Side-chain swaps in an antibody Fv against a Tatumella sulfur carrier protein

The target is a sulfur carrier protein from Tatumella: MQIKVNDNVISVESSCPVNRLLHTLSVAVQGTALAVNERIIPASEWAGYRLQENDDVVIFQVIAGG

The starting Fv, with its heavy chain (HC) and light chain (LC) each numbered sequentially, is: VH: EVQLVQSGAEVKKPGASVKVSCKASGYTFGDYYIHWVRQAPGQGLEWIGYILPGERLITYRRKFQGRVTMTADTSTSTVYMELSSLRSEDTAVYYCARGSDEGSSPGALEYWGQGTLVTVSS VL: DVQVTQSPSSLSASVGDRVTITCRSSQSMDLFKGDDPLSWYLHKPGKAPQLLIYEASSRASGVPDRFSGSGSGTDFTLTISSLQPEDFATYYCQQADVVTWTFGQGTKVEIK

Here is the predicted structure of the unmutated complex.
């Protein structure tokens, strides 16, 4: 299936869970926030959130205090 | 020993397609990114995209989206890059390269194929 | 898209000279597990590119000690401490975004 990640189209396995996408892209989990179709998905939901065809994923860093 | 061996040079007309192969050996084929990078005459290196065969993860640079298709054949440990609707500016040497560590971050391009010259002329 | 700019575009130098090449990106990349996914390559006509430096400062296997990388965030430097005859080539930096990769435009190092 095709999804968009940070404005770039990528092909992934169907129903890819968010945590698998982040692992495959080697994205650091700590300090990272993620939105799908303009809705923030909490980190606690990443393992259960299944991506769908044409989902618009935005991955960004949240500044963590020291 | 890691080796990437590419198919031979190609001459194409504008509007045609080209499919370049990259046969990998010496490592676990599905566990590493294979990138495609080209260099047009007098130009610098240009990244086209990558495929991670074991995860079926494929990414194309936006400029090539819609014209490039990357595939992999696990039984022959070979990746392919097909570029369609060729133009004269697609004349370049095309390289395949293996990414860094097994299934991890798209880090450094450690191993390179020998290059494939694609010439697009009228 | 991350934009990556090298400086200078070319330089002339003699064997034994110290050479410094800089690489600046339009944004810092700290979403990956490793620090600063910034690499340096050497490229000669008719040959495949050769990895010199990965993760900003780590030398690739078999790369001589005269090559060193430094920097962090958006500003990075490749230094050749004492230029050798085999070092006349074009040098590229390369930085990754989350899903896209960008090469600098290259720096050609020519014999004086």
């Amino acid at each position: 299936m095709q999804i968009k990640v940070n404005d770039n189209v990528i092909s992934v396995e169907s129903s890819c869970p968010v945590n698998r996408l982040l692992h495959t892209l080697s994205v650091a989990v700590q300090g990272t926030a993620l939105a799908v179709n303009e809705r923030i998905i909490p980190a606690s939901e990443w393992a259960g959130y299944r991506l769908q065809e044409n989902d618009d994923v935005v991955i960004f860093q949240v500044i963590a205090g020291g | 020993e890691v080796q990437l061996v590419q198919s031979g040079a190609e001459v194409k007309k504008p509007g045609a397609s080209v499919k370049v192969s990259c046969k990998a050996s010496g490592y676990t084929f599905g566990d590493y990114y294979i990138h495609w990078v080209r260099q047009a005459p007098g130009q610098g290196l240009e990244w086209i995209g990558y495929i991670l065969p074991g995860e079926r993860l494929i990414t194309y640079r936006r400029k090539f989206q819609g014209r490039v298709t990357m595939t992999a054949d696990t039984s022959t440990s070979t990746v392919y890059m097909e570029l369609s609707s060729l133009r004269s500016e697609d004349t370049a040497v095309y390289y395949c390269a293996r990414g860094s560590d097994e299934g991890s971050s798209p880090g450094a391009l450690e191993y390179w194929g020998q290059g494939t010259l694609v010439t697009v002329s009228s | 898209d991350v934009q990556v700019t090298q400086s200078p575009s070319s330089l002339s130098a003699s064997v034994g000279d110290r050479v410094t090449i800089t690489c600046r990106s339009s944004q810092s990349m700290d979403l990956f597990k490793g620090d600063d996914p910034l690499s340096w390559y050497l490229h000669k006509p008719g040959k495949a590119p050769q990895l010199l430096i990965y993760e900003a400062s780590s030398r690739a296997s078999g790369v001589p000690d005269r090559f060193s990388g430094s920097g962090s965030g958006t500003d990075f430097t490749l230094t050749i401490s004492s230029l050798q005859p085999e070092d006349f080539a074009t040098y590229y930096c390369q930085q990754a975004d989350v899903v896209t990769w960008t090469f600098g435009q290259g720096t050609k190092v020519e014999i004086k």

All structures and binding effects described here come from computation rather than experiment.

The first step is LC T100H, in CDR-L3, and the variant is predicted to bind more weakly than the start. The threonine rests against target N8, whereas the histidine cannot be placed with any certainty. Its ring may be too bulky for the spot, but without a reliable position that is only a guess. The threonine stays.

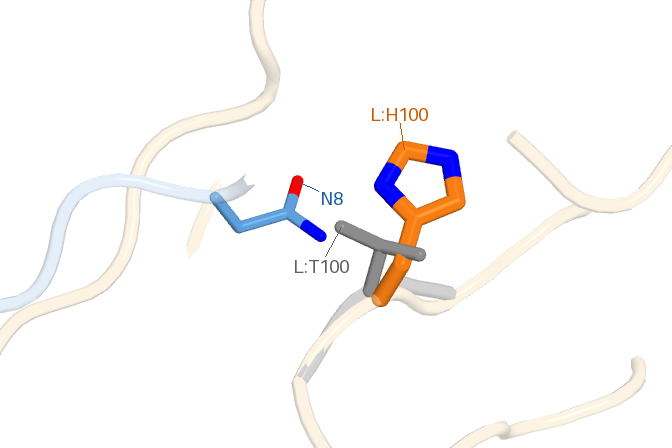
LC T100H beside target N8, with the old side chain in gray, the new one in orange and the target in blue. Only one of the repeated predictions is pictured each time, with dashes for its possible hydrogen bonds; the text goes by what most predictions agree on, which may be fewer bonds.

Next comes HC Y33R, in CDR-H1, and the modelled interaction gets much stronger. The tyrosine hydrogen bonds to the backbone of target T24; the arginine keeps that bond and also reaches the backbone of target L25. Both target residues are helical, and a flexible side chain with several donors plausibly suits their carbonyls better than a hydroxyl does. Elsewhere, LC V98 gains contact with target V27, while HC S105 loses its bond to target S26 and LC V99 leaves target I10 and L25. This variant becomes the parent sequence, the design on which further swaps are made.

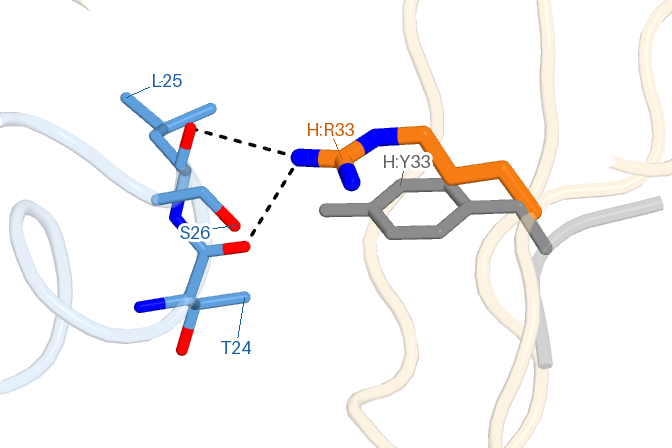
HC Y33R with target T24, L25 and S26.

HC L57Y, in CDR-H2, is inferior to the parent sequence by the score. The leucine lies against target I10, T24 and L25, and the tyrosine touches all of these as well as target V12 and L21. The wider reach brings no benefit, perhaps because this largely nonpolar patch accommodates a rigid ring and its hydroxyl poorly. Leucine is retained.

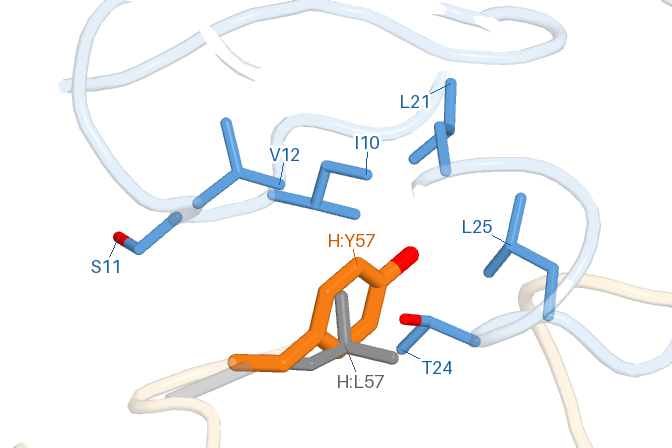
HC L57Y among target I10, S11, V12, L21, T24 and L25.

With LC D97Q, in CDR-L3, predicted binding weakens. Neither side chain holds a lasting contact with the target, and the only contact lost is on the other chain, between HC Q65 and target V9. Removing the charge might alter how the loop sits, but the contacts do not really explain the result. The swap is dropped.

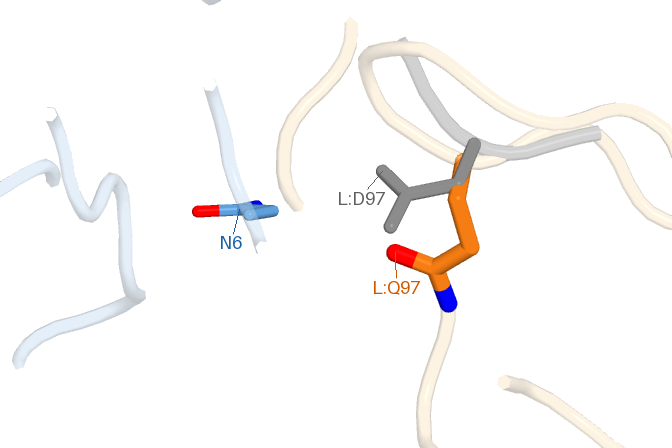
LC D97Q shown with target N6.

The following step, HC I58Y in CDR-H2, leaves the modelled interaction about the same. This position pairs its backbone with that of target S11, and both side chains lean on that serine. The tyrosine adds a hydrogen bond to it, HC L57 picks up target V12, and HC T59 bonds to the backbone of target V9. Against that, HC Q65 leaves target V9 and LC K33 leaves target V27. The changes may cancel, or the backbone pairing may be what matters here. The parent sequence keeps isoleucine.

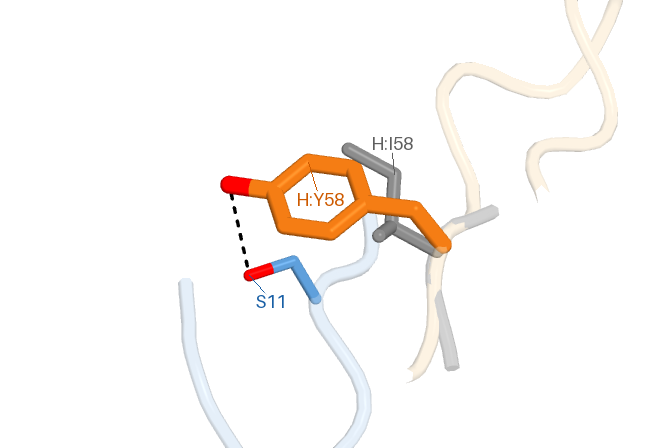
HC I58Y next to target S11.

LC V99M, in CDR-L3, is predicted to bind more weakly. The valine sits on the target strand residues V5 and N8, and methionine extends from there to target I10 and L25. A long, flexible side chain may cost more to hold in place than the extra contact repays, and it gives up the β-branching that could help shape the loop. Valine remains.

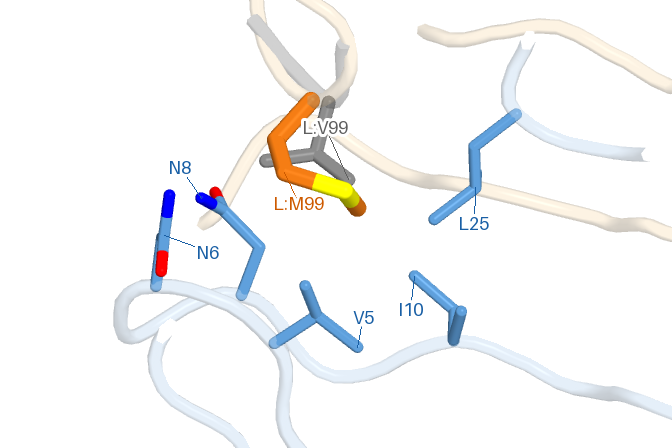
LC V99M with target V5, N6, N8, I10 and L25.

At the neighbouring position, LC V98I gives a design predicted to bind more tightly. The valine touches target V27; isoleucine holds that contact and reaches target I59 too. The likely gain is a little more buried hydrophobic surface from a side chain that is still β-branched. The swap joins HC Y33R in the parent sequence.

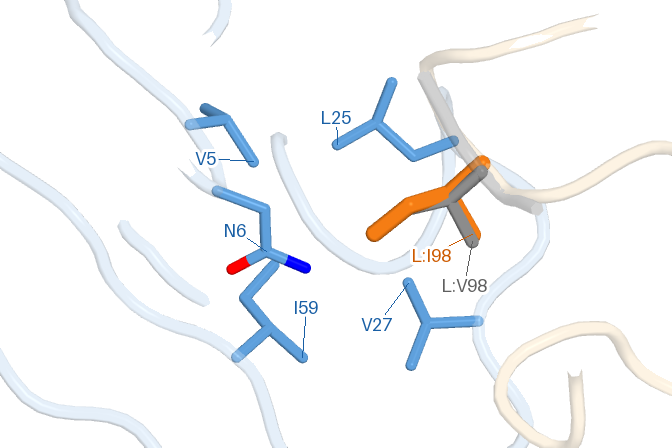
LC V98I with target V5, N6, L25, V27 and I59.

Back in CDR-H2, HC E55L makes the modelled interaction much weaker. The glutamate forms a salt bridge with R20 on the target helix and also rests on target T24. Leucine preserves only the contact with the threonine. That points to the charge pair as the valuable part, since a hydrocarbon of similar size offers the arginine no partner. The glutamate is kept.

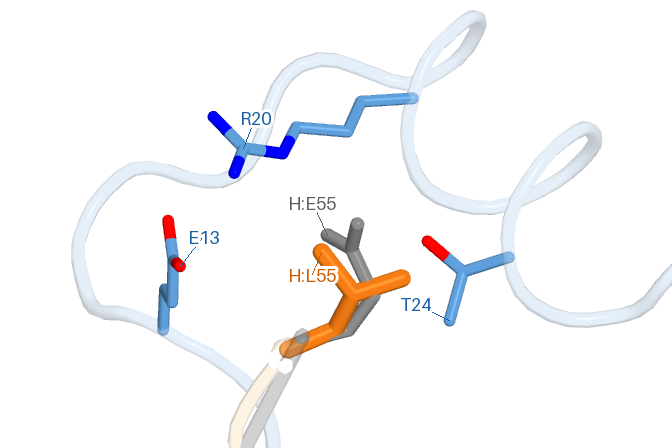
HC E55L with target E13, R20 and T24.

LC V99P, in CDR-L3, is far inferior by the score. Proline still meets target V5 and N8 and adds target I10, but its neighbours shift. LC I98 gains a backbone hydrogen bond to target N6 and loses its hold on target I59, while LC T100 settles against target N8. Proline restricts the backbone, so it probably reshapes the loop at the expense of useful hydrophobic packing. Valine again stays.

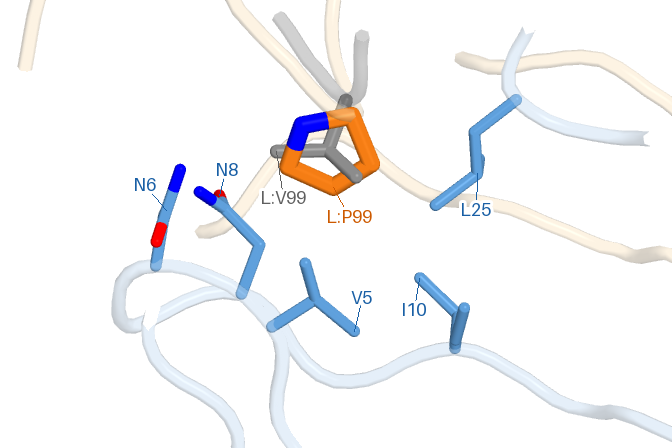
LC V99P with target V5, N6, N8, I10 and L25.

In CDR-L1, the swap LC F32L strengthens the modelled interaction. Phenylalanine and leucine both lie against target S26, so the visible difference is on the other chain. HC R33 now hydrogen bonds to target S26 and recovers its bond to the backbone of target L25, which had lapsed in the parent sequence. A reasonable reading is that the smaller side chain lets the arginine and this stretch of the target fit together more closely. The leucine is carried forward.

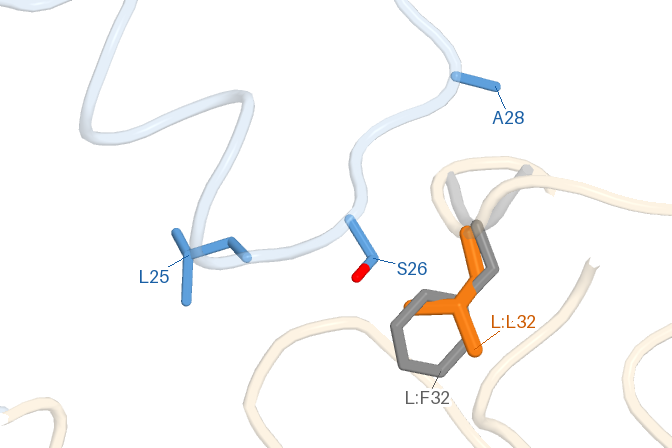
LC F32L with target L25, S26 and A28.

LC I98G, in CDR-L3, is predicted to bind far more weakly. In the current parent sequence the isoleucine nestles among target L25, V27 and I59, whereas glycine only grazes target L25. HC R33 also loses its bond to target S26. New contacts appear, HC Q65 with target V9, LC V99 with target L25 and a hydrogen bond from LC T100 to target N8, but they do not compensate. The order of glycine, valine and isoleucine suggests that filling this hydrophobic site matters, though glycine may also loosen the loop. Isoleucine is retained.

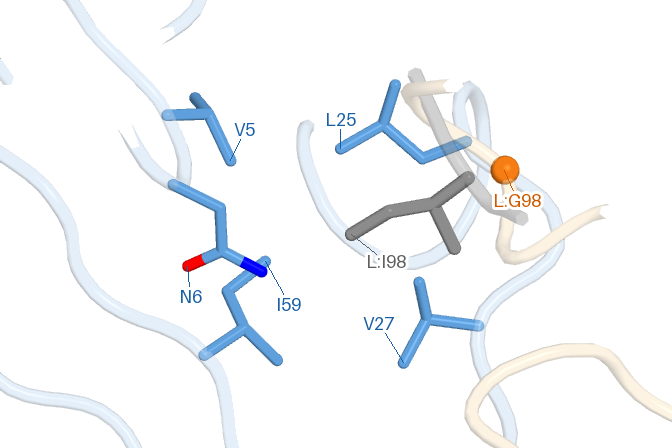
LC I98G with target V5, N6, L25, V27 and I59.

The next step is LC K33L, in CDR-L1, and the modelled interaction weakens sharply. The lysine lies along target S26 and V27, with a main-chain hydrogen bond to the serine's backbone. Leucine loses that bond and merely brushes target L25, S26 and A28. The backbone pairing with target A28 passes from LC L31 to LC L32, both of which now touch target Q61, and HC R33 loses its bonds to target L25 and S26. The loop appears to slip in register, which shows how a side-chain swap can upset backbone bonds. It is not adopted.

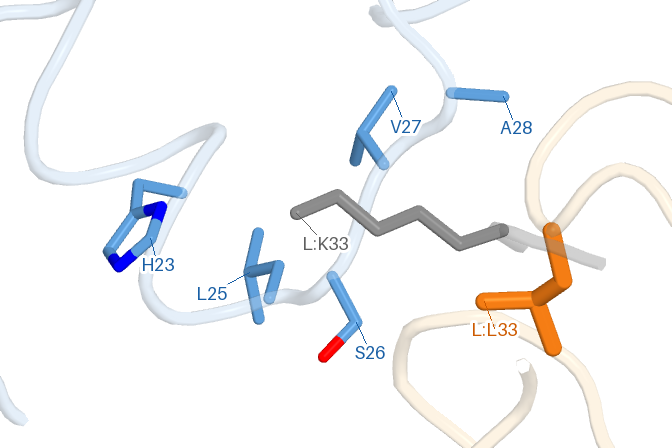
LC K33L with target H23, L25, S26, V27 and A28.

LC D30Y, in the same loop, comes out about level with the parent sequence by the score. The aspartate rests against target Q61 and bonds to it through the backbone, while the tyrosine makes only glancing contact with target A28 and Q61. Since losing that grip costs so little, it probably contributes little. The aspartate is left in place.

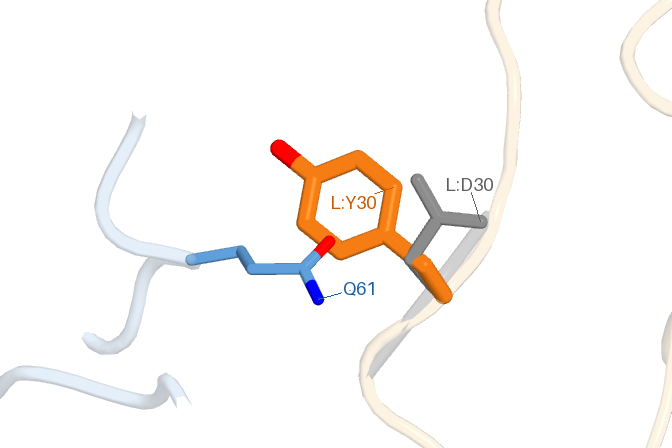
LC D30Y beside target Q61.

One residue along, LC L31W is predicted to bind much more weakly. The backbone bond to target A28 survives, but where leucine covers the target strand residues I59 and F60, tryptophan lies on target Q61 instead. LC K33 also loses contact with target V27. The indole seems too large for the hydrophobic site and ends up against a polar neighbour, so leucine stays.

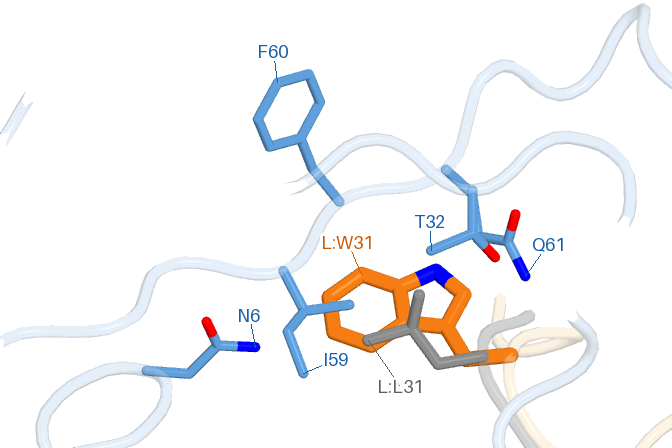
LC L31W with target N6, T32, I59, F60 and Q61.

With LC L32Y, also in CDR-L1, the modelled interaction gets weaker. Tyrosine touches target S26 just as leucine does, and LC L31 and LC V99 gain contact with target Q61 and L25 respectively. However, HC R33 loses its bonds to the target L25 backbone and to target S26, the same ones that appear when leucine replaces phenylalanine. Both aromatic residues thus support the idea that a ring here interferes with the arginine's bonding. The swap is discarded.

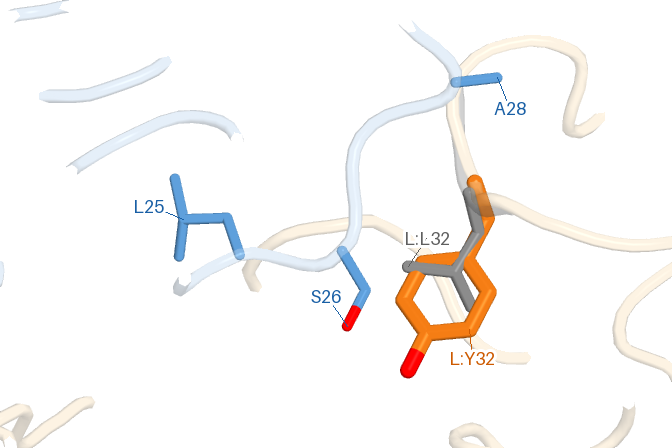
LC L32Y with target L25, S26 and A28.

The best design overall carries HC Y33R and LC F32L/V98I. It is predicted to bind far more tightly than the start, although its interface is modelled with only moderate confidence.

Its sequence is: VH: EVQLVQSGAEVKKPGASVKVSCKASGYTFGDYRIHWVRQAPGQGLEWIGYILPGERLITYRRKFQGRVTMTADTSTSTVYMELSSLRSEDTAVYYCARGSDEGSSPGALEYWGQGTLVTVSS VL: DVQVTQSPSSLSASVGDRVTITCRSSQSMDLLKGDDPLSWYLHKPGKAPQLLIYEASSRASGVPDRFSGSGSGTDFTLTISSLQPEDFATYYCQQADIVTWTFGQGTKVEIK

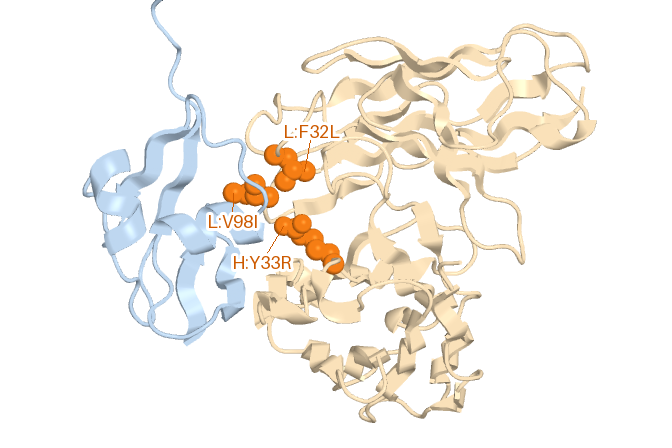
The whole final complex, with the target in pale blue, the Fv in pale orange and the side chains changed by HC Y33R and LC F32L/V98I as orange spheres.

For this target, the predictions favor a binder that hydrogen bonds along the backbone from target T24 to A28 and covers the nearby nonpolar surface with medium-sized aliphatic side chains. The polar work falls to arginine at HC 33, bonding to target T24, L25 and S26, glutamate at HC 55, paired with target R20, and lysine at LC 33, which seems to keep CDR-L1 in register. For packing, the preferred residues are isoleucine at LC 98 against target L25, V27 and I59, leucine at LC 31 on target I59 and F60, leucine at HC 57 on target I10, T24 and L25, and valine at LC 99 on target V5 and N8. Leucine is also favored at LC 32, apparently because it leaves room for the bonds of HC R33.

HC 58 and LC 30 tolerate tyrosine without gaining from it. The predictions argue against aromatic bulk at HC 57, LC 31, LC 32 and LC 100, methionine or proline at LC 99, glycine at LC 98, and the neutral replacements tried at HC 55, LC 33 and LC 97. A side chain that touches more of the target is not favored for that reason alone.